A phenylalanine on a loop is the most distinctive residue of this site on the target, an acylphosphatase from the Parcubacteria group. The binder is a nanobody, and both chains are numbered sequentially, with no antibody numbering scheme. Every structure and outcome here is computed, and none of the designs has been made or measured.

Target sequence: MKNIVRIRIRITGRVQGVGFRYFVRDAARKYYIKGLVKNNSDGSLEIDAESTRTNILSFIEEIKRGPAFSKVDQCETAVQEKTKGYSAFRVE

Starting nanobody: DVQLVESGGGSVQAGGSLRLSCAASGRTSGIKALAWFRQAPGKEREFVVAIVLSDGSISYADSVKGRFTISVDNAKDTVYLQMNSLKPEDTAVYYCAAKAYNVRTGKDKVYWGLGTQVTVSS

Computed backbone of the complex, before any changes:
């Protein structure tokens, strides 16, 4: 039985204006992640991600590296109690 | 140190095409990634496209995907931006950027060009 989990991820650093949302979208396609990514008003990046645990772990390792012109200071994760049932990955 | 010089900017009508060039000089063997950014009057600089040289991976902003193409000529240390189907909202100063190892500090550094103006009239 596949276990789909939902995880919220918040990334801080030089992470806006550097193509990070598009980098996340491309990583999400690679690791079969559904959800969304958006810029927060405080300069951080917010991701809501659904997939198997294995896929999410691989996804997180890639987004911690970030695109070439970013600097990731922190990557905070929080497993959510309920899934939302995302059907695609969206850039907001 | 790496120096970047953009060229190829100009004025064009909507629907037209332009090709920007960015010539890199100095310690170019240490360049790990190249990108184009743009800045319209009164707006913040925005990401357009980047290429990672080690594996050739490319990331485009959604607003330009399908219309713009980045390419690199390693023999001439030059990166290009082919811009097709141009729109008035593409009007901006376009900047070349390079991420390269800086031997003086032992760290990677981002180098910026001075920019080239692109104007798209309707």
């Amino acid at each position: 039985m596949k276990n789909i989990v939902r995880i919220r991820i918040r990334i801080t650093g030089r992470v806006q204006g550097v193509g990070f949302r598009y980098f996340v979208r491309d990583a999400a396609r690679k690791y079969y992640i559904k959800g969304l990514v958006k810029n927060n008003s405080d300069g951080s990046l917010e991701i809501d991600a659904e997939s198997t645990r294995t896929n999410i772990l691989s996804f997180i390792e890639e987004i911690k590296r970030g695109p070439a012109f970013s600097k990731v200071d922190q990557c905070e994760t929080a497993v959510q109690e309920k899934t939302k049932g995302y059907s695609a990955f969206r850039v907001e | 140190d790496v120096q970047l010089v953009e060229s190829g900017g100009g004025s064009v009508q909507a629907g037209g095409s332009l090709r920007l060039s960015c010539a890199a000089s100095g310690r170019t063997s240490g360049i790990k990634a190249l990108a184009w950014f743009r800045q319209a009057p009164g707006k913040e600089r925005e990401f357009v496209v980047a290429i990672v040289l080690s594996d050739g991976s490319i990331s485009y902003a959604d607003s330009v995907k399908g219309r713009f193409t980045i390419s690199v000529d390693n023999a001439k240390d030059t990166v290009y931006l082919q811009m097709n189907s141009l729109k008035p909202e593409d009007t901006a100063v376009y900047y070349c950027a390079a991420k390269a190892y800086n031997v003086r500090t032992g760290k990677d550094k981002v180098y910026w060009g001075l920019g080239t103006q692109v104007t798209v009239s309707s």

The phenylalanine is the target's Phe69. At the start, the binder surrounds it with Ala33 and Ala35 of CDR1, Ala50 of CDR2, and Ala97, Lys99 and Val110 of CDR3. Lys99 also hydrogen-bonds to the backbone of the target's Ala68.

The binder's framework covers the rest of the site. Its Phe47 lies against the target's loop residues Val18 and Gly19 and helical Tyr22, and its Ala61 and Asp62 also meet that tyrosine. Asp62 forms a salt bridge with the target's Arg25, while the binder's Lys65 sits near the like charges of the target's Arg25 and Arg29. Each trial makes replacements in the best design so far and is compared with it.

Trial 1 combines A35G in CDR1 with A97V in CDR3 and is predicted to be neutral. Gly35 nearly loses contact with the target's Phe69, Val97 keeps it, and the binder's Phe37 gains contact with the target's Val18. Shrinking one side chain may offset enlarging the other. The starting design stays.

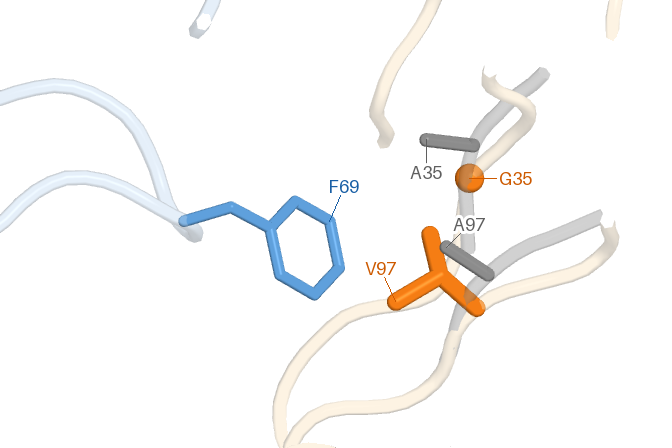
A35G and A97V beside the target's Phe69, with old side chains gray, new ones orange and target residues blue, as in all the close-ups. Dashes in these pictures mark polar contacts in a single prediction; the discussion ignores those that don't recur across predictions.

Trial 2, A33M in CDR1, is predicted to be deleterious. Alanine rests against the target's Phe69, whereas the methionine variant has no reliable pose from which to read contacts. Methionine generally suits aromatic neighbors, so the likely difficulty is its length. Ala33 is retained.

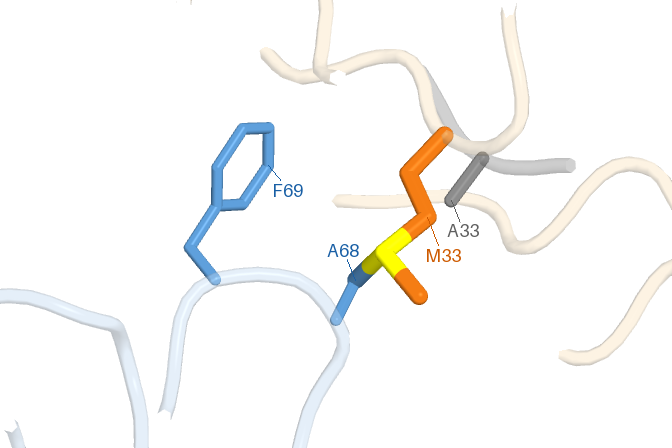
A33M with the target's Ala68 and Phe69.

Trial 3 makes A98S and V110I in CDR3, for a predicted gain. Position 98 only grazes the target's Phe69 before and after, while position 110 packs against it in both forms. Isoleucine's extra carbon could fit the ring more closely, but the contacts are unchanged and the two effects are not separated. Both replacements enter the best design so far.

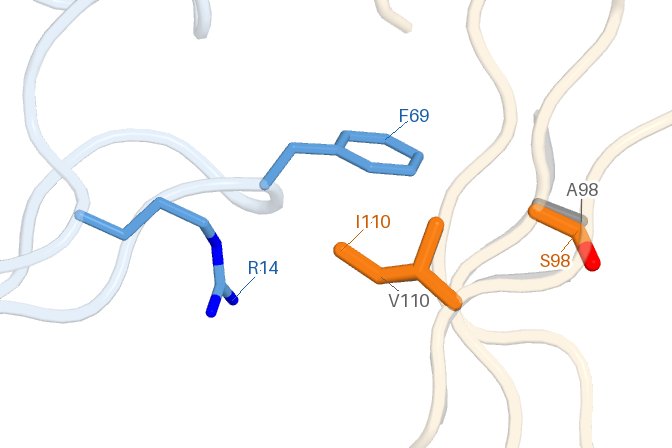
V110I and A98S with the target's Arg14 and Phe69.

Trial 4, with A97P and S98T in CDR3, ranks lower. Pro97 still lies against the target's Phe69 and Thr98 remains marginal. Elsewhere, the binder's Ser59 gains a hydrogen bond to the target's Asp26, and the backbone of its Tyr60 gains one to the target's Arg25. These contacts do not explain the loss, though proline may strain the strand leading into CDR3. The pair is dropped.

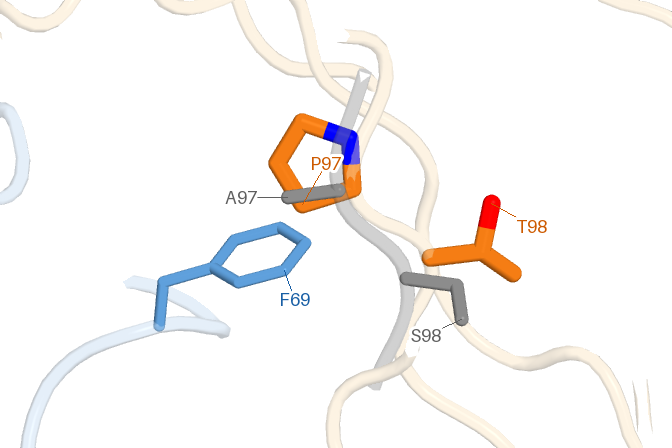
A97P and S98T near the target's Phe69.

In trial 5, the CDR3 replacements S98L and I110L are predicted to destabilize the complex. Ser98 skims the target's Phe69 and Ile110 presses on it, but the double leucine variant cannot be placed with confidence. Added bulk at 98 or shifted branching at 110 could be responsible. Neither leucine is kept.

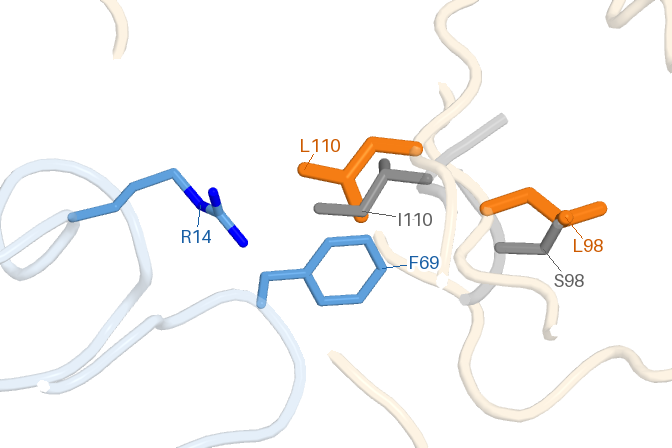
I110L and S98L with the target's Arg14 and Phe69.

Trial 6 pairs A33Q in CDR1 with A97G in CDR3 and brings a large predicted loss. Both alanines line the pocket for the target's Phe69, and without them the pose is uncertain. Glutamine puts a long polar side chain at a nonpolar contact, while glycine removes a supporting methyl group, so either may contribute. The alanines stay.

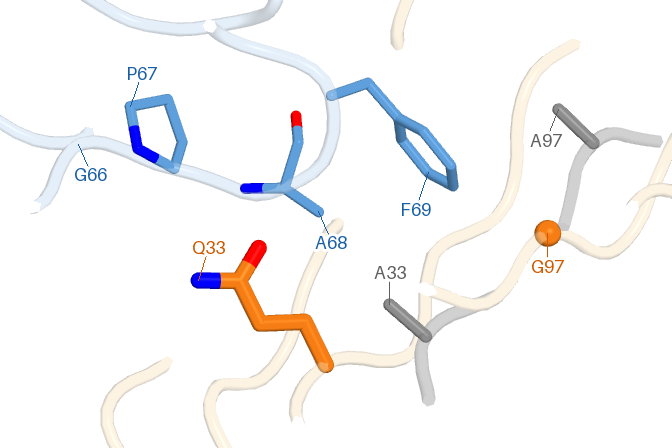
A33Q and A97G with the target's Gly66, Pro67, Ala68 and Phe69.

Trial 7, A33I in CDR1, ranks far lower and is discarded. Alanine's contact with the target's Phe69 again gives way to an unreliable pose. Flexible, polar and branched side chains have all appeared at 33 in losing variants, and all are larger than alanine. The simplest inference is that the ring leaves little room here.

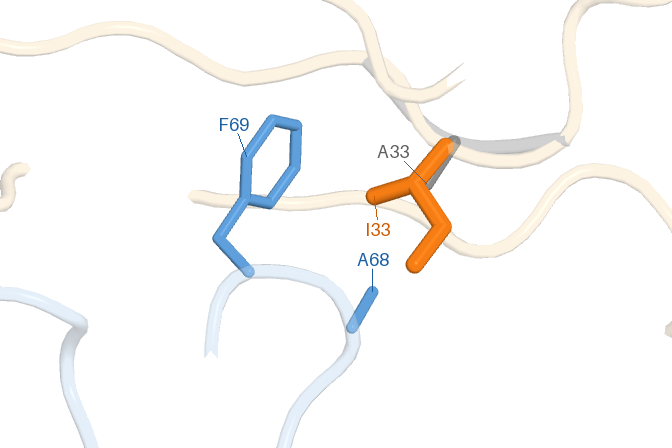
A33I, with the variant laid onto the earlier design's pose, beside the target's Ala68 and Phe69.

Trial 8 introduces A97I and K99L in CDR3 and is predicted to be deleterious. No dependable pose emerges. The original Lys99 both packs on the target's Phe69 and hydrogen-bonds to its Ala68 backbone, and a leucine side chain cannot donate such a bond. Isoleucine may also crowd the ring that Ala97 touches. The cause stays unresolved, and both are set aside.

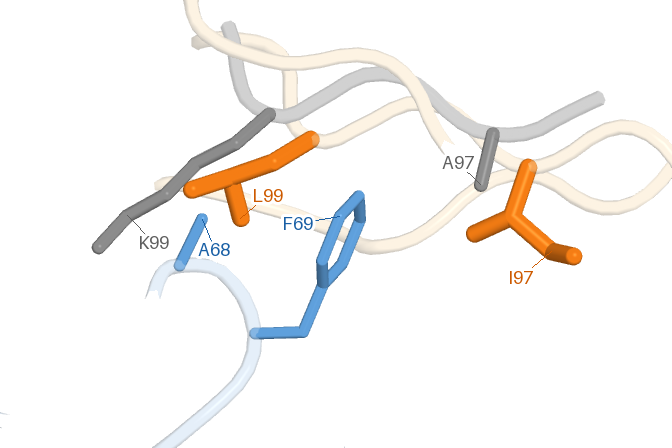
K99L and A97I with the target's Ala68 and Phe69.

For trial 9, L34N in CDR1 and S98A in CDR3, the ranking is about the same. Both positions stay at the fringe of the target's Phe69, although the binder's Phe37 loses a contact it has with that ring in the best design so far. Undoing Ser98 at no evident cost hints that Ile110 matters more in trial 3, but L34N clouds the comparison. Neither replacement is adopted.

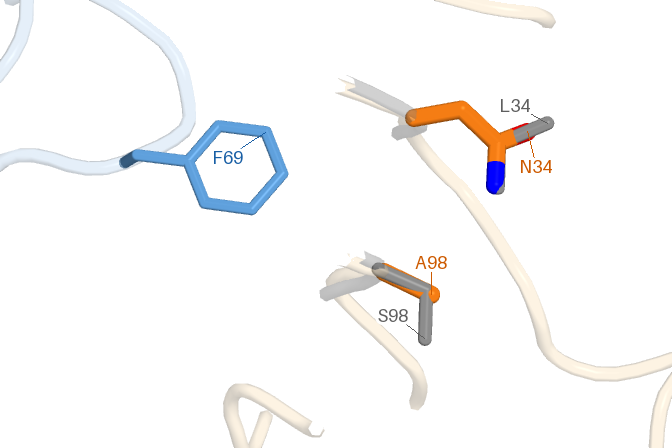
L34N and S98A near the target's Phe69.

Trial 10, S59T in CDR2, is predicted to stabilize the complex. Serine only brushes the target's Asp26, whereas threonine packs against the target's Tyr22. Threonine keeps the hydroxyl and adds a methyl group, which plausibly supplies nonpolar surface for the aromatic ring. With only one change, the gain can be assigned to it, and Thr59 is carried forward.

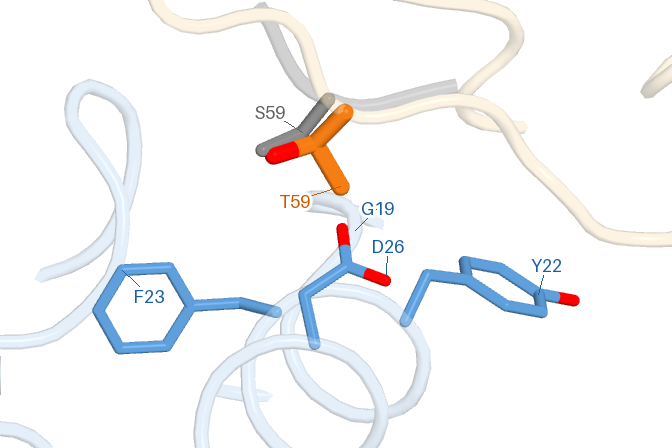
S59T with the target's Gly19, Tyr22, Phe23 and Asp26.

Trial 11 makes I58N and T59V in CDR2 and is predicted to be neutral. Position 58 hardly meets the target's Asp26 in either form. Val59 keeps the contact with the target's Tyr22 and adds its Phe23. The hydroxyl at 59 therefore seems dispensable, yet wider contact brings no net gain in this pair. Ile58 and Thr59 stay.

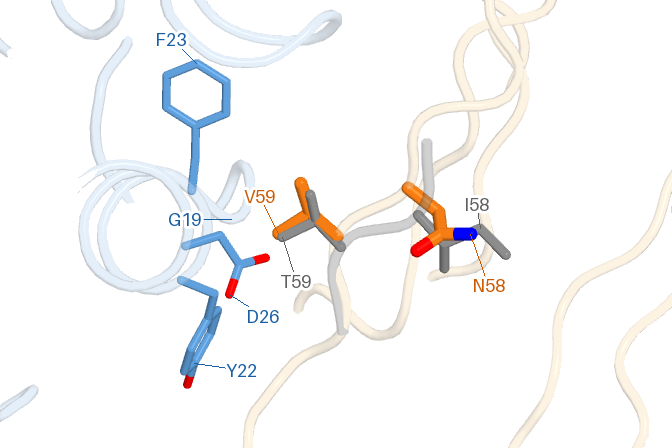
T59V and I58N with the target's Gly19, Tyr22, Phe23 and Asp26.

Trial 12, K109R in CDR3, leaves the ranking essentially unchanged. Neither side chain makes a lasting contact with the target, and the positive charge is conserved, so little effect is to be expected. Lys109 is retained.

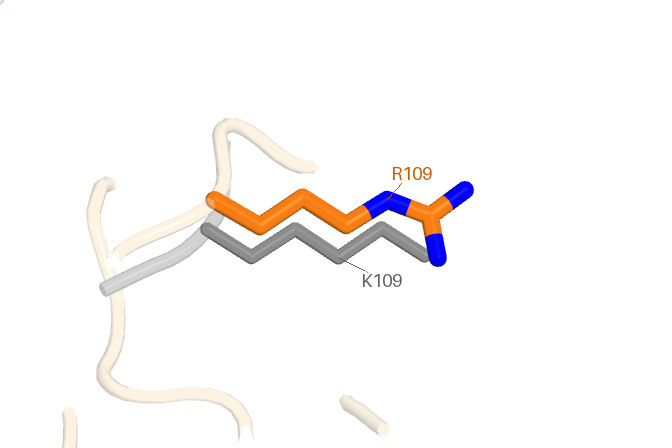
K109R, with no target residue close enough to be drawn.

In trial 13, L34Y in CDR1 is predicted to be neutral and is not taken up. Tyrosine, like leucine, has only glancing contact with the target's Phe69. Side chains alternate in direction along a strand, so residue 34 probably points away from the ring that its two neighbors face.

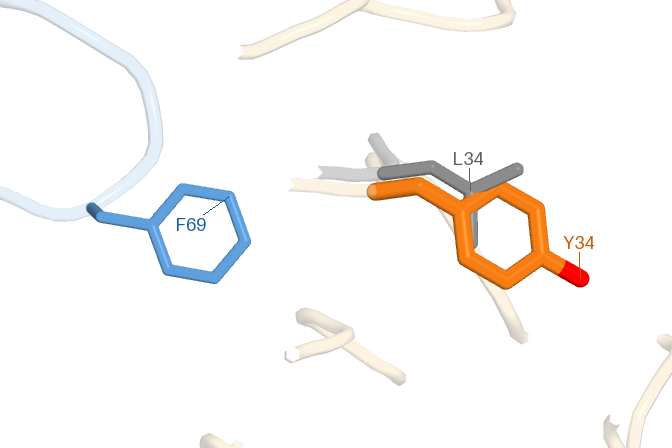
L34Y near the target's Phe69.

Trial 14, A35Y in CDR1, is predicted to be strongly deleterious. Ala35 sits directly against the target's Phe69, and with tyrosine no trustworthy pose is found. Aromatic rings can stack well when there is space, but this one probably claims the room that Phe69 needs. Ala35 stays.

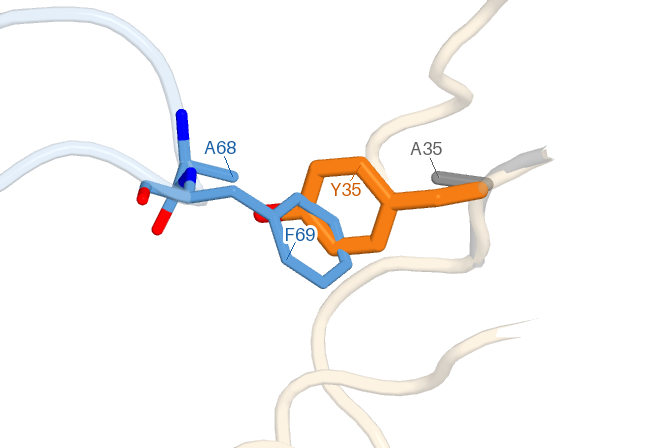
A35Y, with the variant laid onto the earlier design's pose, beside the target's Ala68 and Phe69.

Trial 15 combines V52I in CDR2 with I110V in CDR3 and ranks far lower. Position 52 still scarcely reaches the target's Ala68, and position 110 still packs on its Phe69, so the contacts do not account for so large a loss. The result fits a preference for isoleucine at 110, but extra bulk at 52 could also be costly. Both are discarded.

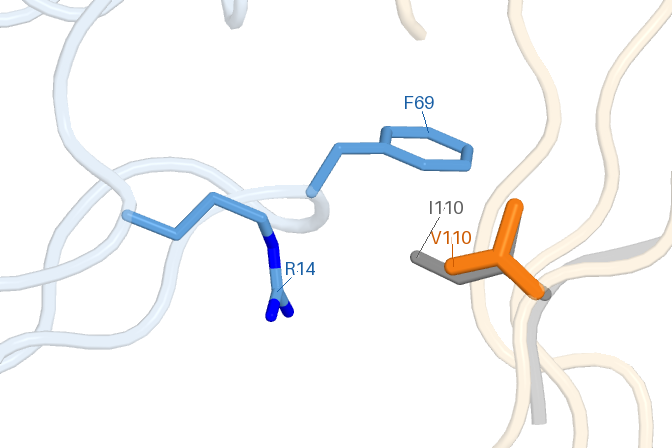
I110V with the target's Arg14 and Phe69.

Trial 16, with A50M and V52M in CDR2, gives a predicted loss. Ala50 meets only the target's Phe69, while Met50 also reaches its Pro67 and Ala68. Met52, like valine, stays at the edge of Ala68, and the binder's Lys99 gains packing against that residue. More contact need not mean a better fit, and the long side chains may crowd the target's loop. Neither is kept.

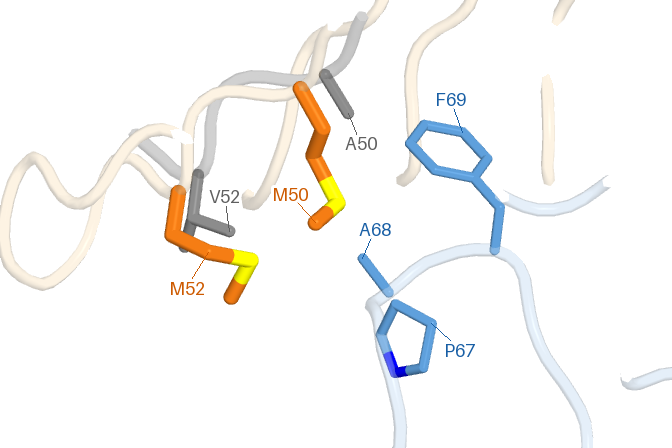
A50M and V52M with the target's Pro67, Ala68 and Phe69.

Trial 17 makes L34S in CDR1 and I58V in CDR2, with no appreciable predicted effect. Position 34 remains peripheral to the target's Phe69, and position 58 to its Asp26. Both have now accepted quite different side chains, as expected at the margin of an interface. The best design so far is unchanged.

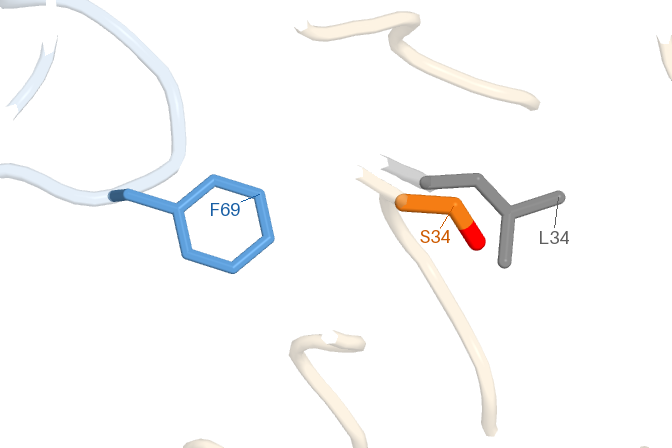
L34S near the target's Phe69.

Trial 18, S57K with T59L in CDR2, is predicted to be beneficial. Ser57 has no steady target contact, while Lys57 just reaches the target's Asp26, where opposite charges may attract without forming a salt bridge. Leu59 extends threonine's packing from the target's Tyr22 to its Phe23. Valine reaches both rings in trial 11 without a gain, so the benefit may come from leucine's greater size, from the lysine, or from both. The pair is carried forward.

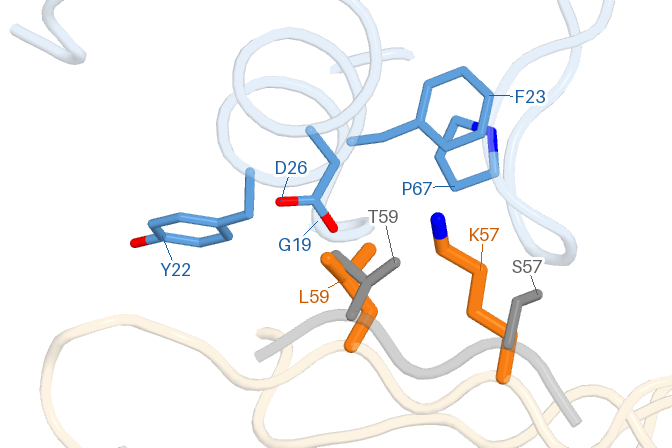
T59L and S57K with the target's Gly19, Tyr22, Phe23, Asp26 and Pro67.

Trial 19, A35I in CDR1, is predicted to destabilize the complex severely. Ile35 still packs on the target's Phe69, but the binder's Phe37, Ala50 and Ala97 all lose the ring, while its Phe47 gains the target's Gly17. Isoleucine appears to lift Phe69 from its pocket, keeping one contact at the expense of others. Ala35 is retained.

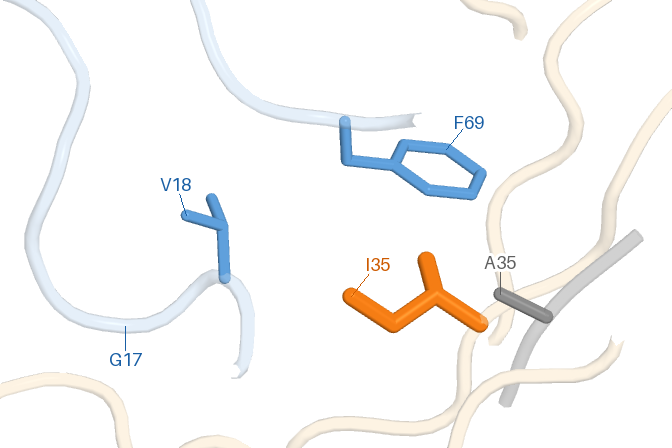
A35I with the target's Gly17, Val18 and Phe69.

The best design overall comes from trial 18 and differs from the start by S57K, S59L, A98S and V110I. It ranks far higher than the starting nanobody, and its predicted interface is moderately confident.

Final nanobody: DVQLVESGGGSVQAGGSLRLSCAASGRTSGIKALAWFRQAPGKEREFVVAIVLSDGKILYADSVKGRFTISVDNAKDTVYLQMNSLKPEDTAVYYCASKAYNVRTGKDKIYWGLGTQVTVSS

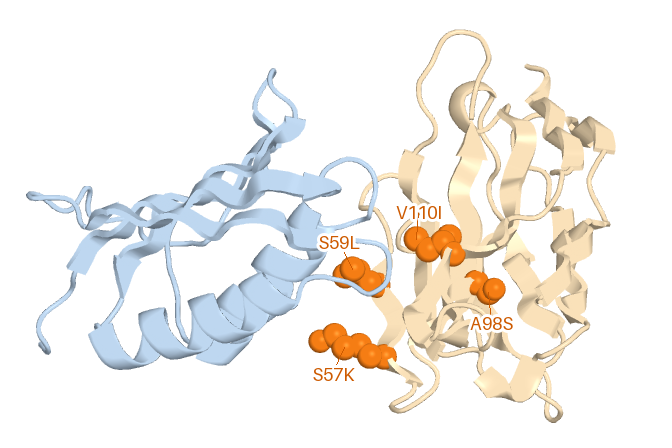
The whole final complex, with the target pale blue, the binder pale orange and the side chains that differ from the start as orange spheres.

For this target, the predictions favor a roomy nonpolar pocket around its Phe69. The binder lines it with alanines at 33, 35, 50 and 97, together with Phe37, Ile110 and Lys99, which also hydrogen-bonds to the target's Ala68 backbone. The case for small side chains is clearest at 33 and 35. The preferences at 50, 97, 99 and 110 rest on paired replacements, and valine is tolerated at 97 alongside Gly35.

At the target's Tyr22 and Phe23, the predictions favor more nonpolar surface at binder position 59 than serine offers, with leucine accompanied by Lys57 ranking highest. The framework's Phe47, Ala61 and Asp62 also carry this side of the interface, with Asp62 pairing with the target's Arg25. They are never varied, nor is Lys65, whose like charge remains near that arginine.

Binder positions 34, 58 and 109 tolerate the changes tried but offer no predicted gain. Above all, the predictions argue against crowding the pocket for the target's Phe69, where a larger side chain can displace the very ring it contacts.